Researcher: The target is a winged helix-turn-helix domain-containing protein from the Rhizobium/Agrobacterium group.

Target sequence: MTTKIERIRQHFLSGRSLTQLEAIGLYGAFRLAARVHELKASGMKIDTKMKEDPNGSPYAEYSLRSARVR

Starting nanobody sequence: EVQLVESGGGLVQPGGSLRLSCAASGFTFNSRMIIGWVRRAPGKGEELVAYLDLLDGSTSYADSVKGRFTISADISKNTAYLQMNSLRVEDTAVYYCAKLIGSYSGGEIFYALWGQGTLVTVSS

Predicted starting complex, target first:
């Protein structure tokens, strides 16, 4: 049996981003920001990108930190 | 437990060379993985200096290290390497080995696992 925080951890480790709406739909997780805080405290490098929906309301999209040579 | 352990750091004079090693434990390197080296200089952000795609052996290097650094791996030893030549004072940093993964949708790479780091100091 896998906890919600562990399901969210594996979601990120599959290379996918995650929003609060997606976390509710996929994992029943109503407090994604709190789960992300816990994962960061455990050592994961998770970044937040602020986006706007079609109505102009802001929401957070979380993902693992991007890697790029420059 | 799953981890990457770096070694080979130290103090070297400008123009010198060092070879860093990155040993994986708790998992085995395979052709689906990308292994990279990231450095963090004092007071600065992180810089991915090199990565190696284990599928086809292709490599990528930051402009700051091209021609001086070479990333490689020995799958049979479960170890990756960074050969650093012609070292400069500005190469002084903590160097981390990292496992990288591609995004689900493609087109991006992300840090999945970091080691604890090994310090390289380039000073006369």
């Amino acid at each position: 049996m896998t906890t919600k925080i562990e399901r969210i951890r594996q979601h990120f480790l599959s290379g996918r981003s995650l929003t609060q709406l997606e976390a509710i739909g996929l994992y029943g997780a109503f407090r994604l920001a709190a789960r992300v805080h816990e994962l960061k405290a455990s050592g994961m490098k998770i970044d937040t990108k602020m986006k706007e929906d079609p109505n102009g309301s802001p929401y957070a999209e979380y993902s693992l930190r991007s890697a790029r040579v420059r | 437990e799953v981890q990457l352990v770096e070694s080979g750091g130290g103090l070297v004079q400008p123009g010198g060379s060092l070879r860093l090693s990155c040993a994986a434990s708790g998992f085995t390197f395979n052709s689906r993985m990308i292994i990279g080296w990231v450095r963090r200089a004092p007071g600065k952000g992180e810089e991915l200096v090199a990565y190696l795609d284990l599928l086809d052996g292709s490599t990528s290097y930051a402009d700051s290290v091209k021609g001086r650094f070479t990333i490689s791996a020995d799958i049979s030893k479960n170890t990756a390497y960074l050969q650093m030549n012609s070292l400069r004072v500005e190469d002084t940093a903590v160097y981390y080995c990292a496992k990288l993964i591609g995004s689900y949708s493609g087109g991006e790479i992300f840090y999945a696992l970091w080691g604890q780091g090994t310090l390289v100091t380039v000073s006369s």

Modeller: Every structure and effect discussed here is a computational prediction, with no experimental confirmation.

Researcher: Numbering each chain sequentially, what does Y to G at binder position 104, in CDR3, do?

Modeller: Predicted affinity falls. Y104 makes a backbone-to-backbone hydrogen bond with target G15 and rests against target R16, whereas the mutant has no reliable predicted placement. Glycine removes the ring and probably loosens the loop.

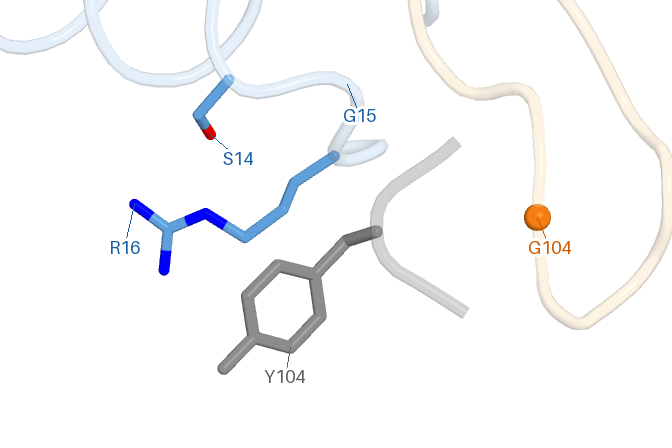
Y to G at 104, overlaid on the parent pose, with the old residue gray, the new orange, and target S14, G15 and R16 blue. These views use one predicted model apiece and draw its polar contacts as dashes; the text counts only contacts that most of the models share.

Researcher: And S to T at neighbouring position 103?

Modeller: The predicted effect is negative. S103 only grazes target G15, yet with threonine the binding mode becomes uncertain. So faint a contact does not explain the loss.

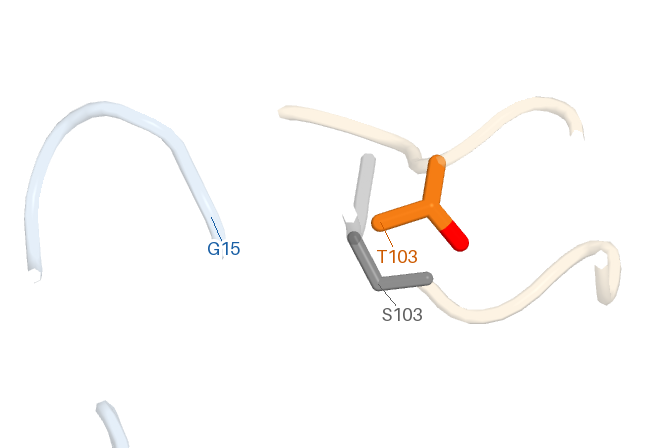
S to T at 103, overlaid on the parent pose beside target G15.

Researcher: What about F to Q at position 110, also in CDR3?

Modeller: Predicted affinity falls sharply. F110 lies against target G15, L64, R65 and S66, and the glutamine mutant cannot be placed with confidence. A polar amide is probably a poor replacement for a hydrophobic group beside the target's L64.

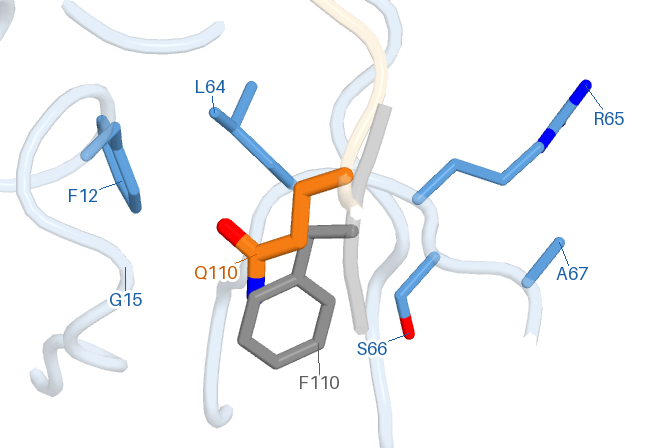
F to Q at 110, with target F12, G15 and L64 through A67.

Researcher: How does Y to S at position 104 compare with the parent sequence?

Modeller: It underperforms in silico. Tyrosine's contacts with target G15 and R16 give way to an uncertain complex. Serine is less flexible than glycine, so the missing ring is the likelier shared cause.

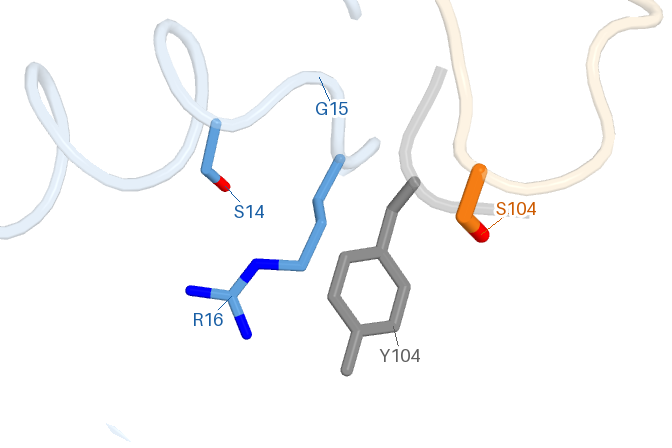
Y to S at 104, overlaid on the parent pose near target S14, G15 and R16.

Researcher: What happens with L to S at position 55, in CDR2?

Modeller: Predicted affinity rises, and S55 enters the parent sequence. Neither residue touches the target consistently, so the contacts leave this gain unexplained.

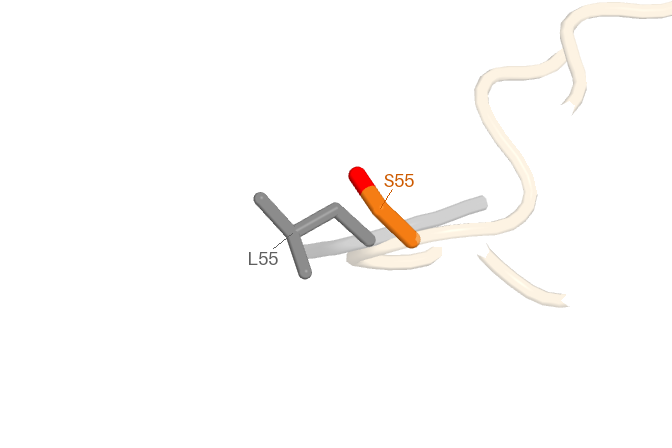
L to S at 55, with no target residue close enough to draw.

Researcher: And G to R at position 102, in CDR3?

Modeller: The predicted effect is positive, and R102 is carried forward. Both residues merely brush target S14 and G15, while binder I109 loses its packing against target A67. Neither observation accounts for the gain, though replacing glycine may steady the loop.

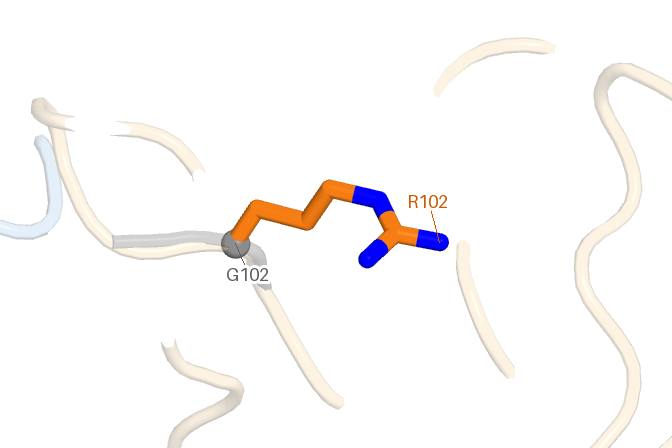
G to R at 102, with no target residue within drawing range.

Researcher: What does F to L at position 110 do?

Modeller: It outperforms in silico and becomes the parent sequence. Leucine meets target G15, L64 and S66, just as phenylalanine does in the preceding design. It keeps the position hydrophobic, and its smaller size may fit more comfortably.

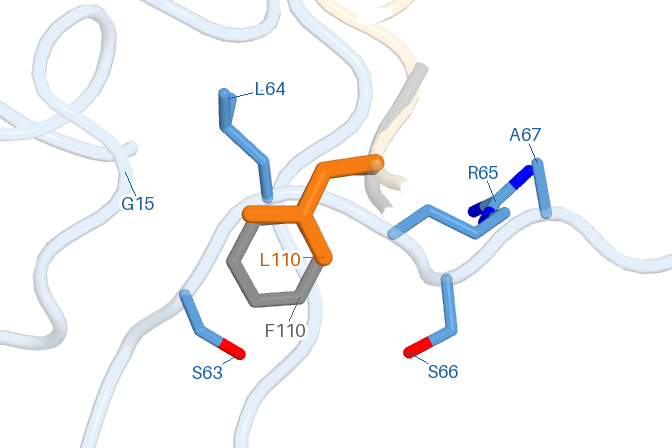
F to L at 110, with target G15 and S63 through A67.

Researcher: How about Y to K at position 111, the next CDR3 residue?

Modeller: Predicted affinity is far lower. Y111 hydrogen bonds backbone to backbone with target R65 and lies along the target loop from R65 to A67. The lysine mutant has no dependable binding mode. Losing the ring probably matters, and a positive charge near that arginine may add repulsion.

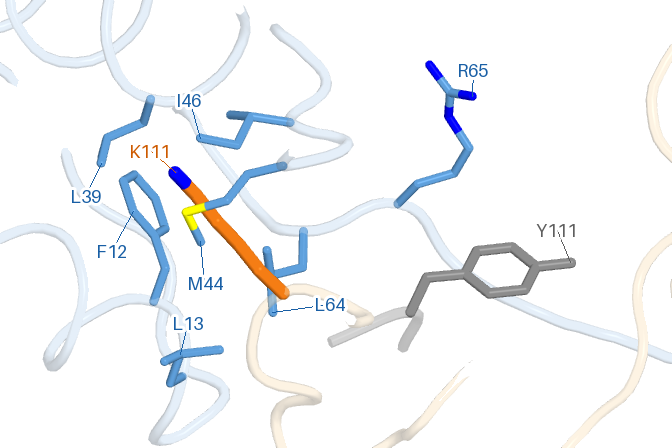
Y to K at 111, overlaid on the parent pose, with target residues including F12, L13, L64 and R65.

Researcher: And the opposite charge, Y to D at position 111?

Modeller: The predicted effect is strongly negative. Aspartate keeps the backbone bond, adds a salt bridge to target R65 and touches target K45 and A67, but no longer packs against target R65 and S66. Elsewhere, binder L100 gains contact with target A67, binder L48 loses target R68, and binder D63 loses its backbone bond to target R70. A charge pair apparently cannot make up for the ring.

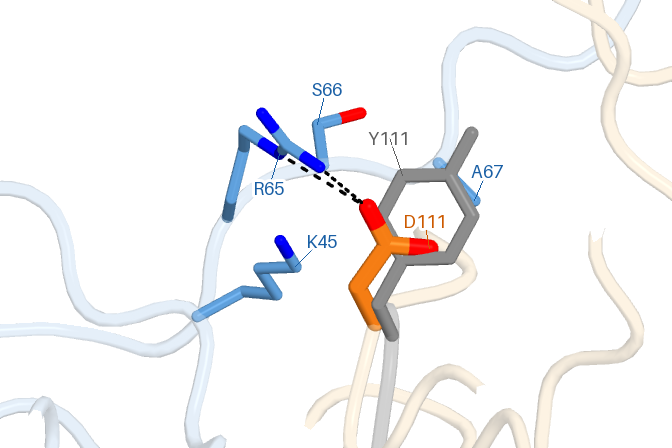
Y to D at 111, with target K45, R65, S66 and A67.

Researcher: What about Y to F at position 104?

Modeller: Predicted affinity is essentially unchanged, so tyrosine stays. Phenylalanine preserves both the backbone bond to target G15 and the contact with target R16. Together with glycine and serine, this suggests that the ring matters and the hydroxyl is dispensable. Aromatic rings offer a broad surface for an arginine to lie against.

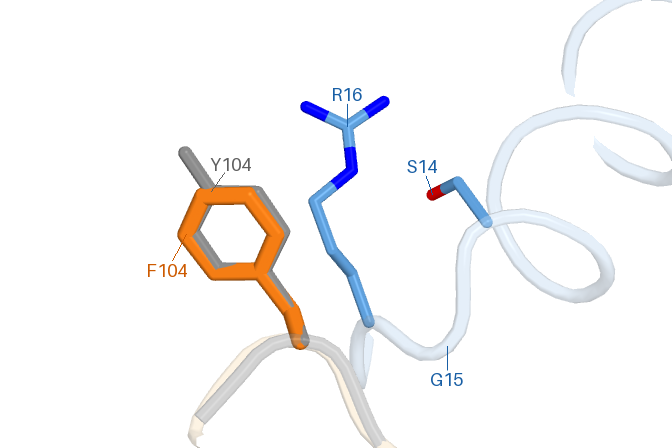
Y to F at 104, with target S14, G15 and R16.

Researcher: What follows from A to M at position 112, in CDR3?

Modeller: This mutant underperforms in silico. Alanine lightly touches target L13 and L64, while methionine presses against that L13, in a helix. Extra contact need not help, and the longer side chain may crowd its surroundings.

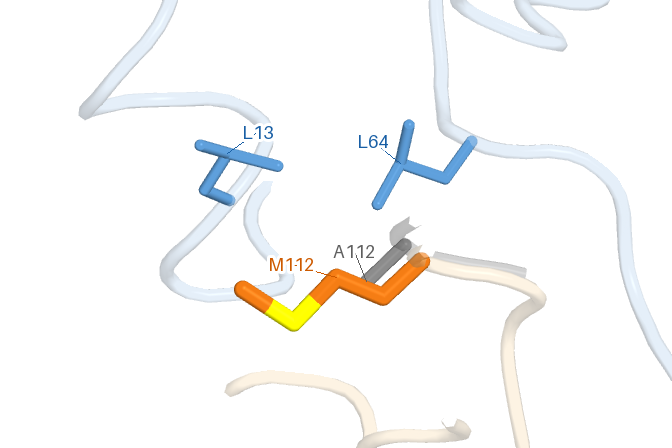
A to M at 112, with target L13 and L64.

Researcher: And I to D at position 109, in the same loop?

Modeller: Predicted affinity falls steeply. I109 forms a backbone-to-backbone hydrogen bond with target A67, and no convincing complex emerges with aspartate. That bond uses no side-chain atoms, so isoleucine may act indirectly, favouring the extended shape that backbone pairing needs.

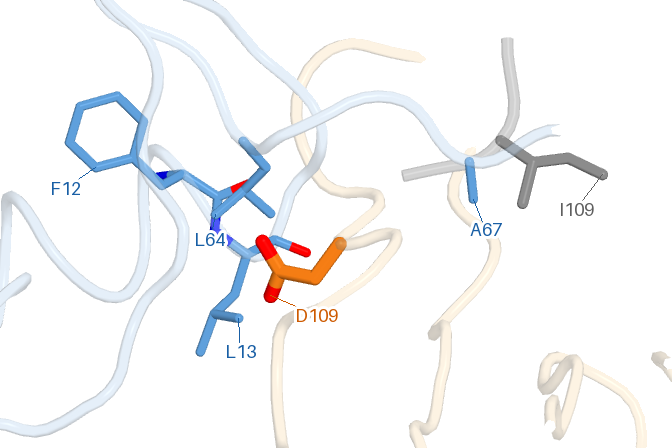
I to D at 109, overlaid on the parent pose, with target F12, L13, L64 and A67.

Researcher: How does R to K at position 102 fare?

Modeller: The predicted effect is about neutral, and the parent sequence keeps arginine. Each residue only skims target G15, so the benefit over glycine seems to require nothing unique to arginine.

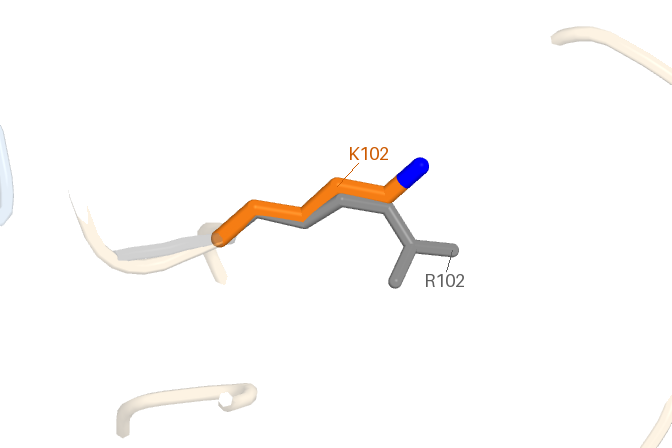
R to K at 102, with no target residue near enough to show.

Researcher: What about L to I at position 110?

Modeller: It underperforms by a wide margin in silico. Isoleucine still meets target G15 and L64, but contacts target R65 in place of S66. Leucine and phenylalanine both branch farther from the backbone than isoleucine, so shape appears to matter here alongside hydrophobicity.

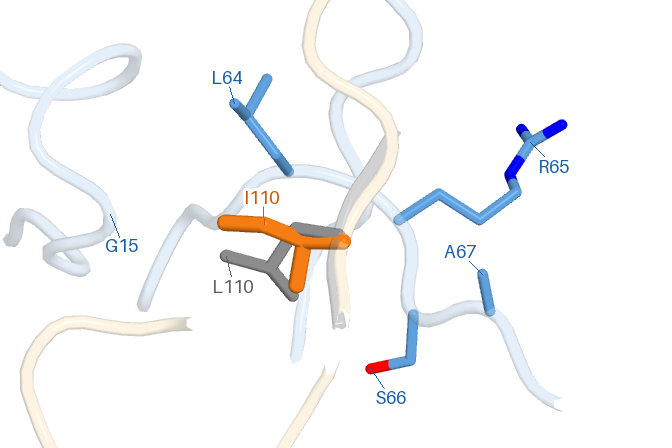
L to I at 110, with target G15 and L64 through A67.

Researcher: And I to N at position 109?

Modeller: Predicted affinity is much lower. The parent sequence pairs its backbone with target A67 here, but the mutant's placement is unresolved. Asparagine is neutral, so charge alone cannot explain both substitutions at 109. Their shared loss of a hydrophobic, beta-branched side chain could.

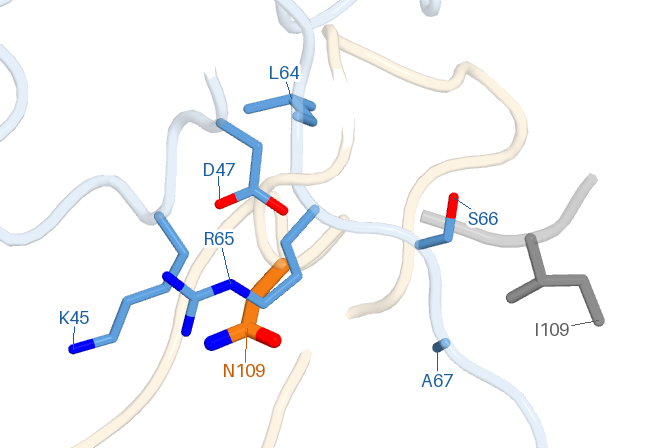
I to N at 109, overlaid on the parent pose, with target K45, D47 and L64 through A67.

Researcher: What does Y to N at position 111 do?

Modeller: The predicted effect is large and negative. Asparagine retains the backbone bond to target R65, adds another hydrogen bond to that residue's backbone and touches target K45, but gives up tyrosine's packing along the loop. Binder E47 gains contact with target R70 and binder L48 a backbone bond to target R68, while binder D63 loses its bond to target R70. All three replacements at 111 point to a need for the ring's broad surface.

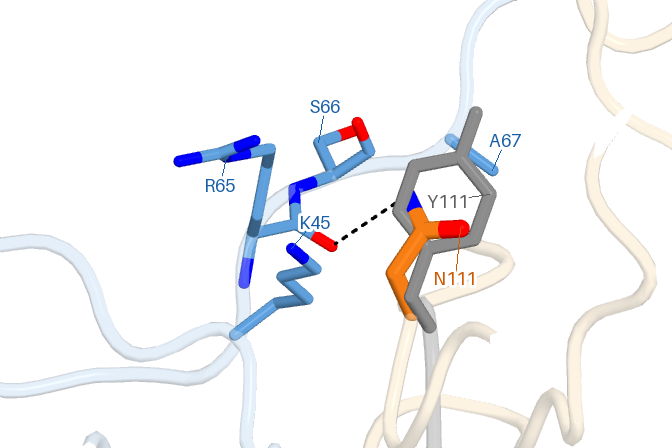
Y to N at 111, with target K45, R65, S66 and A67.

Researcher: How about Y to R at position 51, in CDR2?

Modeller: Predicted affinity is lower. Y51 sits against target V69, whereas arginine finds no consistent partner, and the backbone bond between binder D63 and target R70 disappears. Valine's nonpolar side chain probably suits a ring better than a charged group.

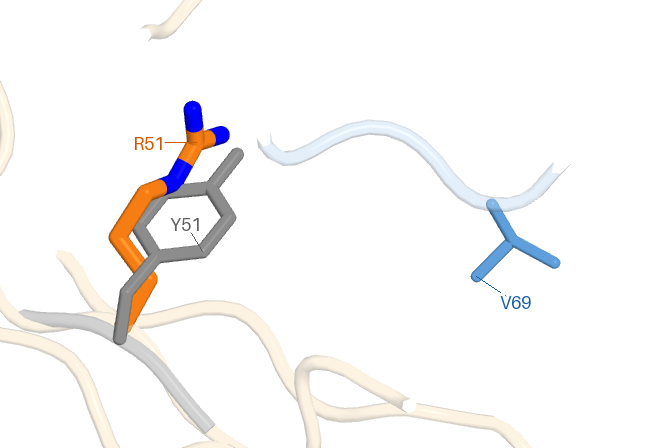
Y to R at 51, with target V69.

Researcher: And L to D at position 110?

Modeller: Predicted affinity falls a long way. Leucine covers target G15, L64 and S66, while aspartate yields no trustworthy arrangement. As with glutamine, burying a polar group here is probably costly.

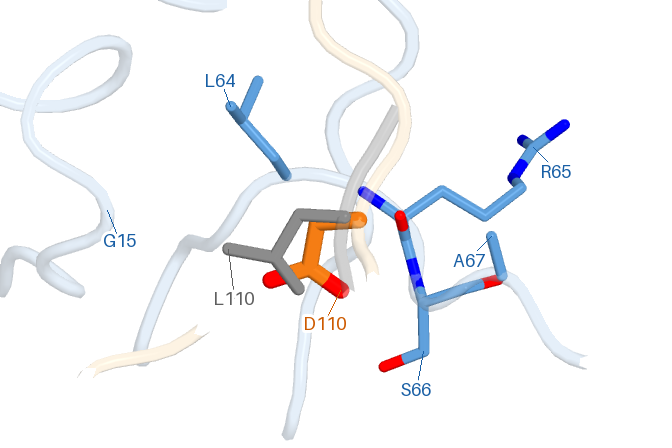
L to D at 110, overlaid on the parent pose, with target G15 and L64 through A67.

Researcher: Which design ranks highest overall?

Modeller: The one combining L to S at position 55, G to R at position 102 and F to L at position 110. Its predicted affinity is far higher than the starting design's, and its interface is modelled with confidence.

Its sequence is: EVQLVESGGGLVQPGGSLRLSCAASGFTFNSRMIIGWVRRAPGKGEELVAYLDLSDGSTSYADSVKGRFTISADISKNTAYLQMNSLRVEDTAVYYCAKLIRSYSGGEILYALWGQGTLVTVSS

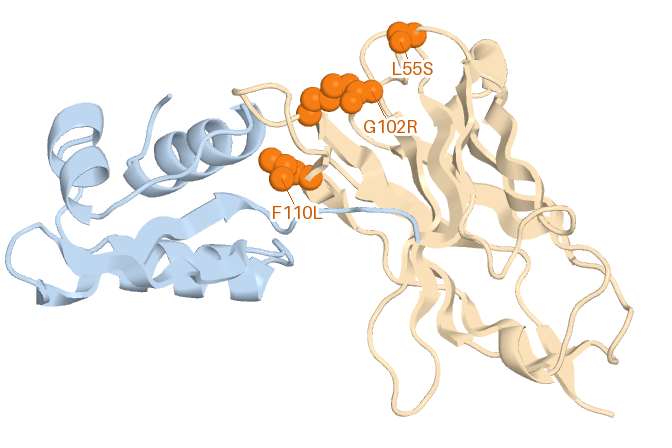
The whole final complex, with the target pale blue, the binder pale orange and the side chains that differ from the start as orange spheres.

Researcher: What does this target want from a binder?

Modeller: The predictions favour backbone pairing with the target's loops, supported by well-shaped side chains. Binder positions 104, 109 and 111 bond to target G15, A67 and R65 respectively. The preferred residues are tyrosine or phenylalanine at 104, isoleucine at 109 and tyrosine at 111, with leucine at 110 against target L64 and tyrosine at 51 against target V69. Serine at 55 and arginine or lysine at 102 are also favoured, despite little or no contact.

Other modelled contacts pair binder E46 with target R65, binder L48 with target A67 through V69, binder D63 with target R70, binder I101 with target L13 and L64, and binder W114 with target K45. No substitution tests these binder positions.

The predictions weigh most heavily against polar or charged replacements at binder positions 109 to 111, even those adding a salt bridge or hydrogen bond, and against isoleucine at 110. They also disfavour removing the ring at 51 or 104, threonine at 103 and methionine at 112.